# Fitting a nanobody to a helical site on a YCII-related protein

The site on this target, a YCII-related domain-containing protein from Actinomycetes, posed a problem of mixed chemistry. Its helices displayed alanines, leucines and a valine among charged and polar residues. A binder had to cover the nonpolar surface while supplying partners for any polar groups it shielded from water.

Target sequence: MRFLVLLYEDERAWAGLDADGRAEVFRQHDAFSAAVAAHGCTIAGGEGLASVDAATTIRRHGDDVTVTDGPFAETAEQLGGFYLVDAPDLDVVSELVRLLPEYTIEIRPTIEV

Starting nanobody: EVQLVESGGGLVQPGGSLRLSCAASGRPLSDFLLAWYRQAPGKGRELVAGILLSGRAGYADSVKGRFTISRDNAKNTLYLQMNSLRPEDTAVYYCAAYLIPTGGSSKRGGGPYLYWGQGTLVTVSS

Folding the sequences together gives this model.
Amino acid sequence: MRFLVLLYEDERAWAGLDADGRAEVFRQHDAFSAAVAAHGCTIAGGEGLASVDAATTIRRHGDDVTVTDGPFAETAEQLGGFYLVDAPDLDVVSELVRLLPEYTIEIRPTIEV
Amino acid sequence: EVQLVESGGGLVQPGGSLRLSCAASGRPLSDFLLAWYRQAPGKGRELVAGILLSGRAGYADSVKGRFTISRDNAKNTLYLQMNSLRPEDTAVYYCAAYLIPTGGSSKRGGGPYLYWGQGTLVTVSS
């Protein structure tokens, strides 16, 4: 099965990281990637996202279209990156993501269309 | 200080069995996701088996049905039972431990999140 692993972060908490803090984050992501492979799973894709300041929101409501700068919702945590993971089930993915930095993590299986 | 020490390697005939142990110290095994790797001479390290906190195990295709990964949290030890050994199983076997971070982002330690043992040699030969 393929799972979308969404990583939500508080950009204020992460903006204060120095070089040592950033290196720690990279080591945690490296450990996650190694563990995915070690447990017979595959990372099919993933990206880190630019700051929410670079986001654009488009809303369509009937014939009306609104284009605004920024994310669609103003929340304390915003999407900062993702993985696509091929794994047998959610229980496996849920154990593996424990190796990642302290994100709020939403895991959603993908559909075949 | 986390240390992993493998033991149980040796010389065995084809078709034989060995049980490898990986004794952990410094932290309980429940702090880790765990795996066995092996490295044959002149080759890269390859996955053999992994075990999750739930006890769910995964295996490389080359060892499925012959090898069993397990752990004993009371003894703080990871095991690999190797049956029906073949000459191509000849390698140095390593345990690997993937540390599950604890605490918030403000508790960033400087230590590694992946630990390796020193290895134990398994030779399968007539």

All structures and binding outcomes here were computed rather than measured. Numbering runs sequentially along each chain, not by an antibody scheme. Each design was built on the best so far, called the template, and its mutations were kept only if it ranked higher.

## P101Y

Binder P101, in CDR3, rested against target L99. The predicted consequence of P101Y was a loss of binding. The design could not be placed reliably, perhaps because tyrosine was too bulky or the loop needed proline's rigidity.

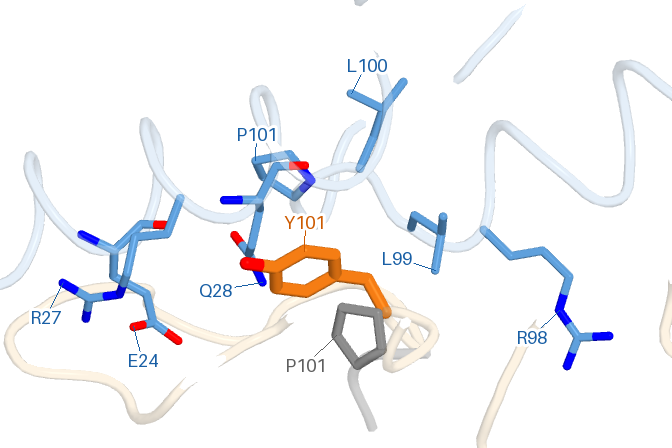
P101Y overlaid on the template's pose, with the old side chain gray, the new one orange and target residues, including Q28, R98 and L99, blue. Each close-up shows one of several predicted models, with close polar atoms joined by dashes; only those that persist from model to model count as bonds in the text.

## G111Y

Binder G111, in CDR3, had no consistent target contact. Set against the template, G111Y was inferior in predicted binding. No dependable pose emerged, and the contacts offered no explanation.

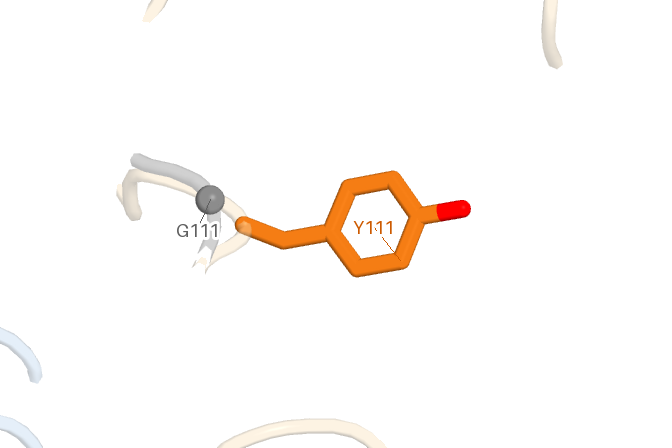
G111Y overlaid on the template's pose, with no target residue near enough to draw.

## L52F

Binder L52, in CDR2, lay against target H39, V92 and E95. In the prediction, L52F seemed to bind about as strongly as the template, so leucine stayed. Phenylalanine kept those neighbours and reached target L96, while binder S105 lost its backbone hydrogen bond to target E102. The patch apparently tolerated a larger hydrophobic group without rewarding it.

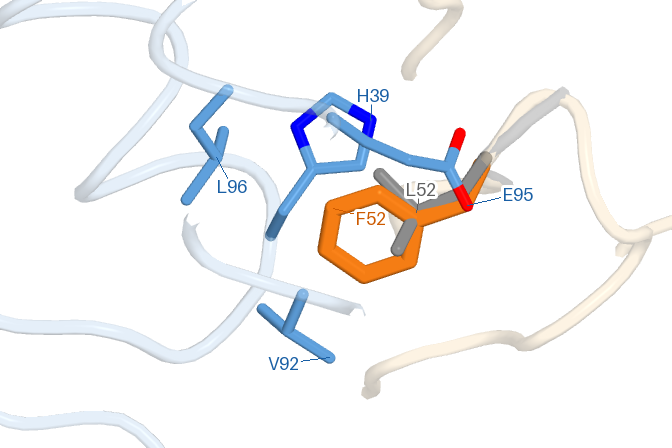
L52F beside target H39, V92, E95 and L96.

## L34I and L52R

Binder L34, in CDR1, only grazed target H39, whereas L52 covered target H39, V92 and E95. Introducing L34I and L52R gave much looser predicted binding. The model found no convincing arrangement. Burying arginine's charge may have been costly, but neither mutation was tested alone.

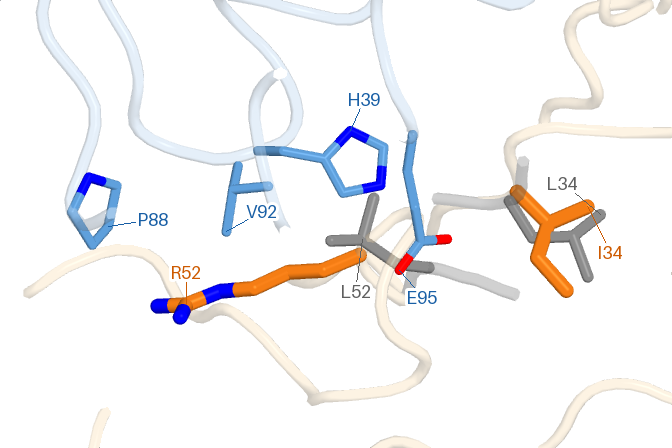
L52R and L34I overlaid on the template's pose, near target H39, P88, V92 and E95.

## R56I

Binder R56, in CDR2, formed a salt bridge with target D89 and leaned on target V92. Computed against the template, R56I came out negative for binding. Its placement was uncertain, but isoleucine cannot pair with a carboxylate, which suggested that the salt bridge mattered.

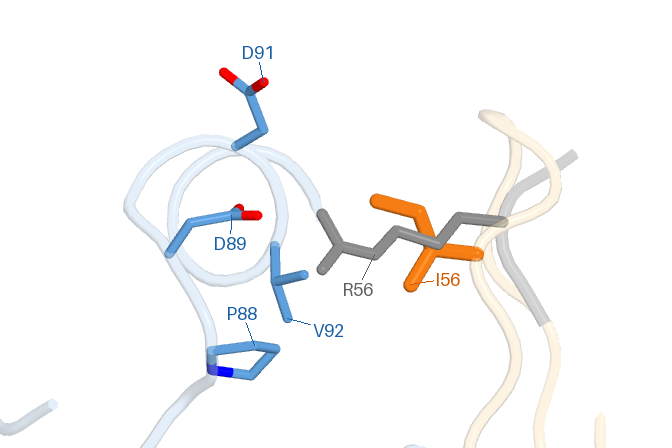
R56I near target P88, D89, D91 and V92.

## I51E and G104F

Binder I51, in CDR2, hydrogen-bonded through its backbone to target H39, and G104, in CDR3, brushed target E102. Together, I51E and G104F brought a large predicted loss in complex formation. No reliable pose remained. Glutamate might have disturbed the nanobody's own packing, or phenylalanine crowded the loop, but their effects could not be separated.

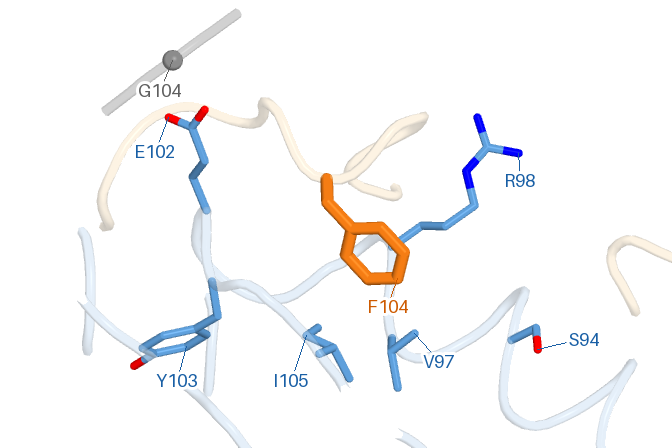
G104F overlaid on the template's pose, near target R98, E102 and Y103.

## Y98V and P101R

In CDR3, binder Y98 spanned target A34, A35, A38 and L99, and binder P101 also met that leucine. Compared with the template, the design carrying Y98V and P101R had poorer predicted binding. It could not be positioned with confidence. Either reduced nonpolar coverage or the missing proline could have contributed.

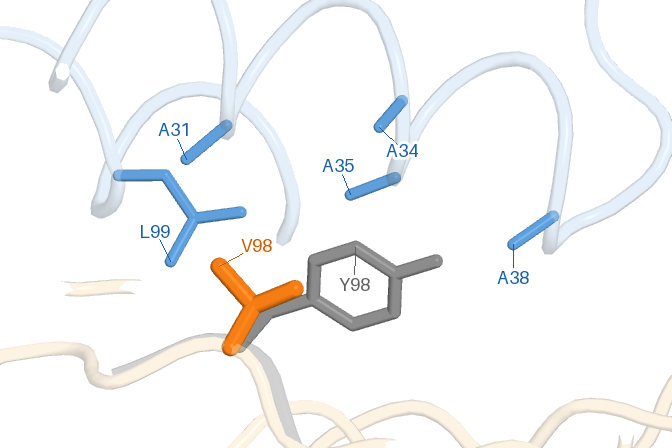
Y98V overlaid on the template's pose, near target A31, A34, A35, A38 and L99.

## G58S

Binder G58, in CDR2, made no lasting contact with the target. The G58S design appeared, by prediction, to bind far more strongly and became the template. Serine lay against target H39 and hydrogen-bonded to the backbone of target G40, while binder G110 gained a backbone hydrogen bond to target E24. A small polar side chain probably reached a partner that glycine could not.

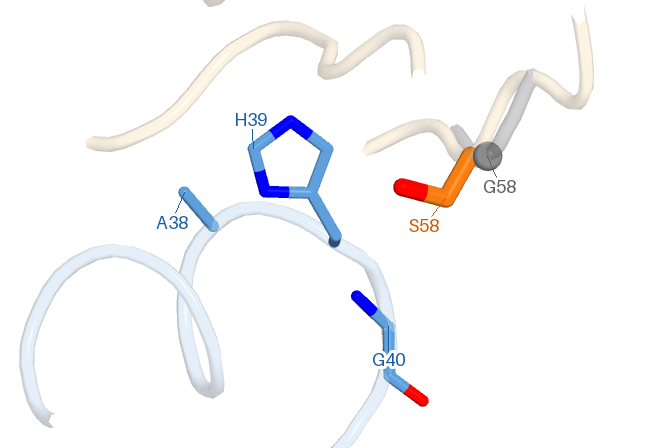
G58S beside target A38, H39 and G40.

## L52N

Binder L52 still sat on target H39, V92 and E95. Introducing L52N loosened predicted binding greatly. No trustworthy pose was found. Asparagine is near leucine in size but polar, so, with phenylalanine tolerated, this position seemed to need hydrophobicity.

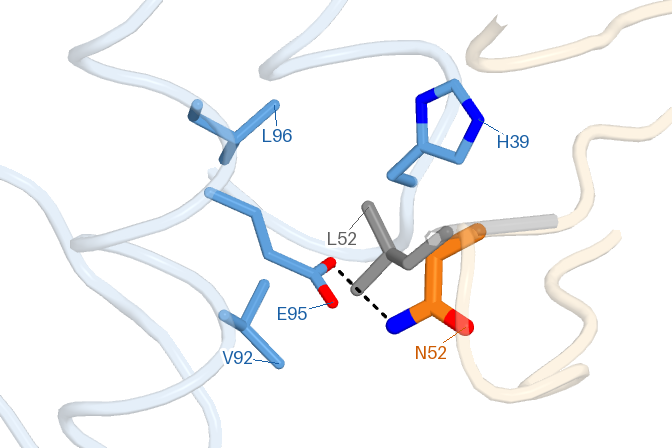
L52N near target H39, V92, E95 and L96.

## P28S and I100L

Binder P28, in CDR1, had no regular target partner, while I100, in CDR3, touched target R98 and L99. The computed outcome of P28S with I100L was negative for binding. Serine also stayed out of contact and leucine kept isoleucine's partners, but binder G110 lost its backbone bond to target E24. This design alone could not assign the cost to either mutation.

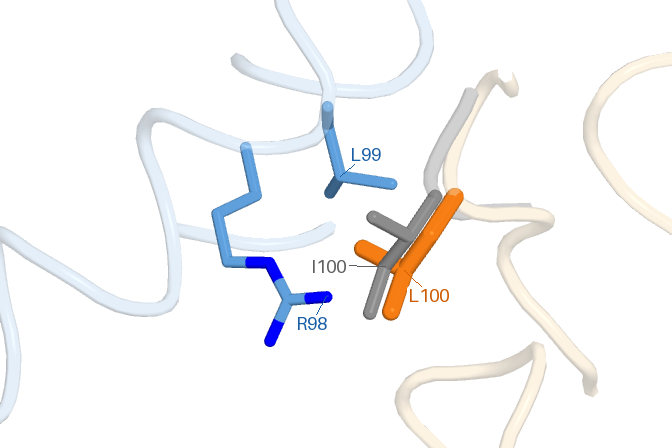
I100L, from the double mutant, beside target R98 and L99.

## I100L

Binder I100, the neighbour of target R98 and L99, was next mutated alone. For predicted complex formation, I100L meant a loss. Leucine met the same residues, but binder Y113 slipped away from target R27. Isoleucine's branching near the backbone may have helped shape CDR3, and losing it could also account for the preceding result.

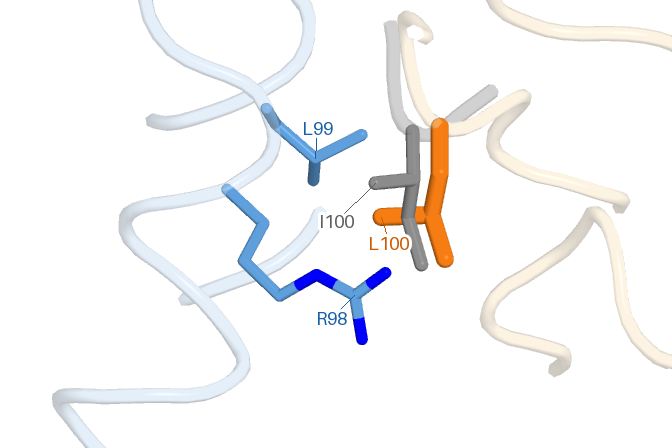
I100L alone, beside target R98 and L99.

## Y98I

In this template, binder Y98 covered target A34, A35, A38, H39 and L99. Set against it, Y98I showed inferior modelled binding. Isoleucine no longer reached target A38 or H39. Binder L33 shifted from target L96 to H39, binder L34 lost its backbone bond to that histidine, and binder Y113 picked up target A31. The broad aromatic ring likely covered the alanine-rich helix face better.

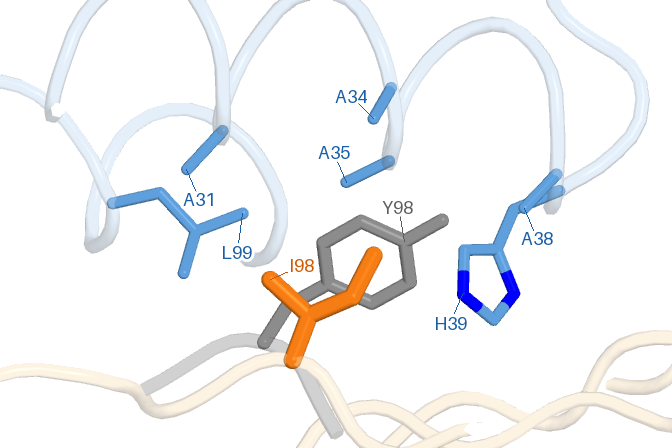
Y98I among target A31, A34, A35, A38, H39 and L99.

## L114I

Binder L114, late in CDR3, had no persistent target contact. In the model, L114I seemed to bind more strongly than the template, and it was carried forward with G58S. Isoleucine settled against target A31, its different branching presumably bringing nonpolar surface within reach of the alanine's methyl group.

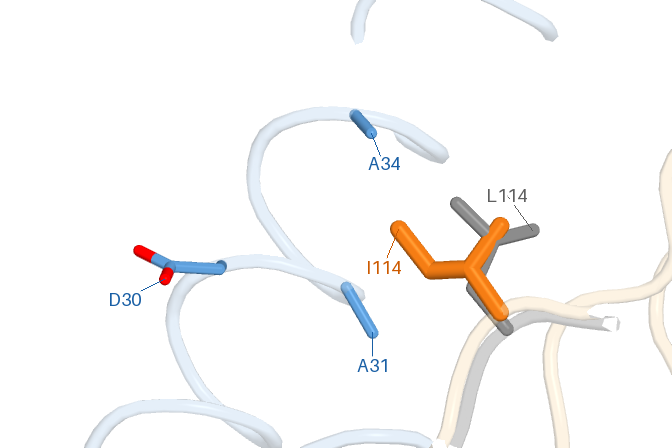
L114I beside target D30, A31 and A34.

## S58N and G109S

Binder S58 touched target H39 and bonded to the target G40 backbone, while G109, in CDR3, skimmed target E24. Introducing S58N and G109S gave tighter predicted binding, and both entered the template.

Asparagine stayed against target H39 but hydrogen-bonded to the backbone of target A38. The new serine engaged target E24 through both backbone and side chain. Binder G111 also gained a backbone hydrogen bond to target R27, and binder Y113 a hydrogen bond to target Q28. This richer polar network plausibly helped, although neither mutation could be credited alone.

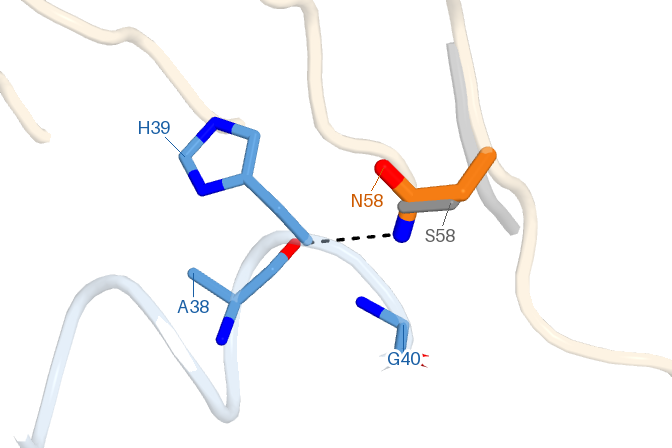
S58N beside target A38, H39 and G40.

## S109T

Binder S109 held target E24 through its backbone and hydroxyl. Computed against the template, S109T was essentially flat for binding, so serine stayed. Threonine preserved these bonds, and binder G110 gained a backbone bond to the same glutamate. The shared hydroxyl probably made the side chains interchangeable.

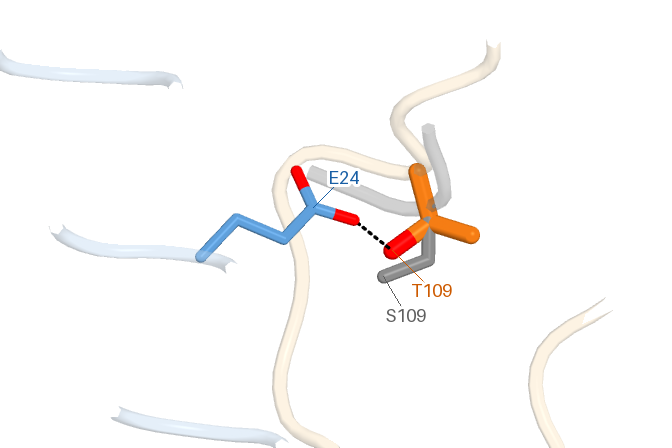
S109T beside target E24.

## G50Y

Binder G50, in CDR2, made only glancing contact with target A38 and H39. The predicted consequence of G50Y was a large loss of binding. Tyrosine pressed on target H39, which lost its hydrogen bonds to the backbones of binder L34 and I51 and its contact with binder L52. New packing between binder L53 and target E95 did not compensate. The ring likely intruded on space that the histidine needed.

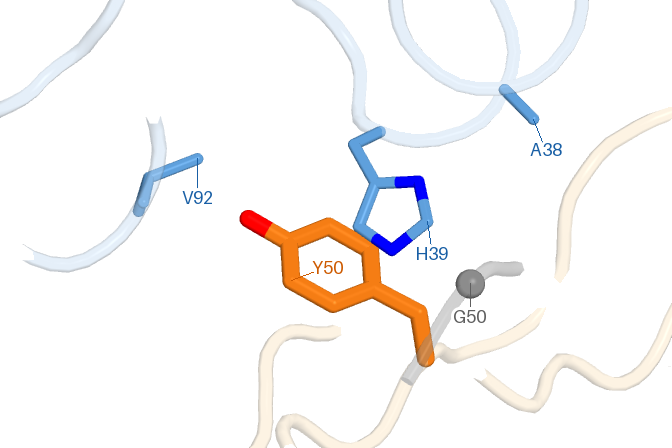
G50Y beside target A38, H39 and V92.

## The final template: G58N, G109S and L114I

The best design differed from the start by G58N, G109S and L114I. It ranked far higher in predicted binding, and its interface was modelled with confidence.

Final nanobody: EVQLVESGGGLVQPGGSLRLSCAASGRPLSDFLLAWYRQAPGKGRELVAGILLSGRANYADSVKGRFTISRDNAKNTLYLQMNSLRPEDTAVYYCAAYLIPTGGSSKRSGGPYIYWGQGTLVTVSS

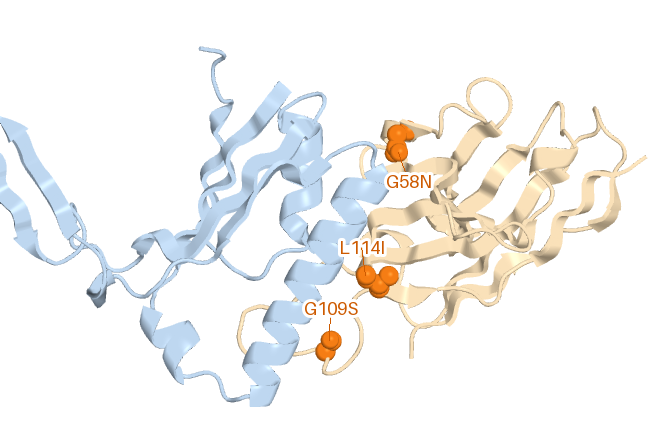
The final complex, with the target pale blue, the binder pale orange and the side chains changed by G58N, G109S and L114I as orange spheres.

## What this target wanted from a binder

The predictions favored enclosing target H39 with the backbones of binder L34 and I51, leaving room with glycine at binder position 50 and placing leucine or phenylalanine at 52. Serine or asparagine at binder 58 reached the neighbouring target backbone. Binder R56 supplied a positive charge for target D89, while binder L53 and S54 hydrogen-bonded to target E95.

In the binder's CDR3, they favored aromatic Y98 over the target's alanines, I100 and P101 against target L99, and I114 against target A31. The best design met the polar patch of target E24, R27 and Q28 with loop backbone, Y113 and a small hydroxyl side chain at 109.

The binder changes they disfavored were bulk at 50, a polar residue at 52, loss of the arginine at 56, a smaller aliphatic residue at 98, leucine at 100, and tyrosine at 101 or 111.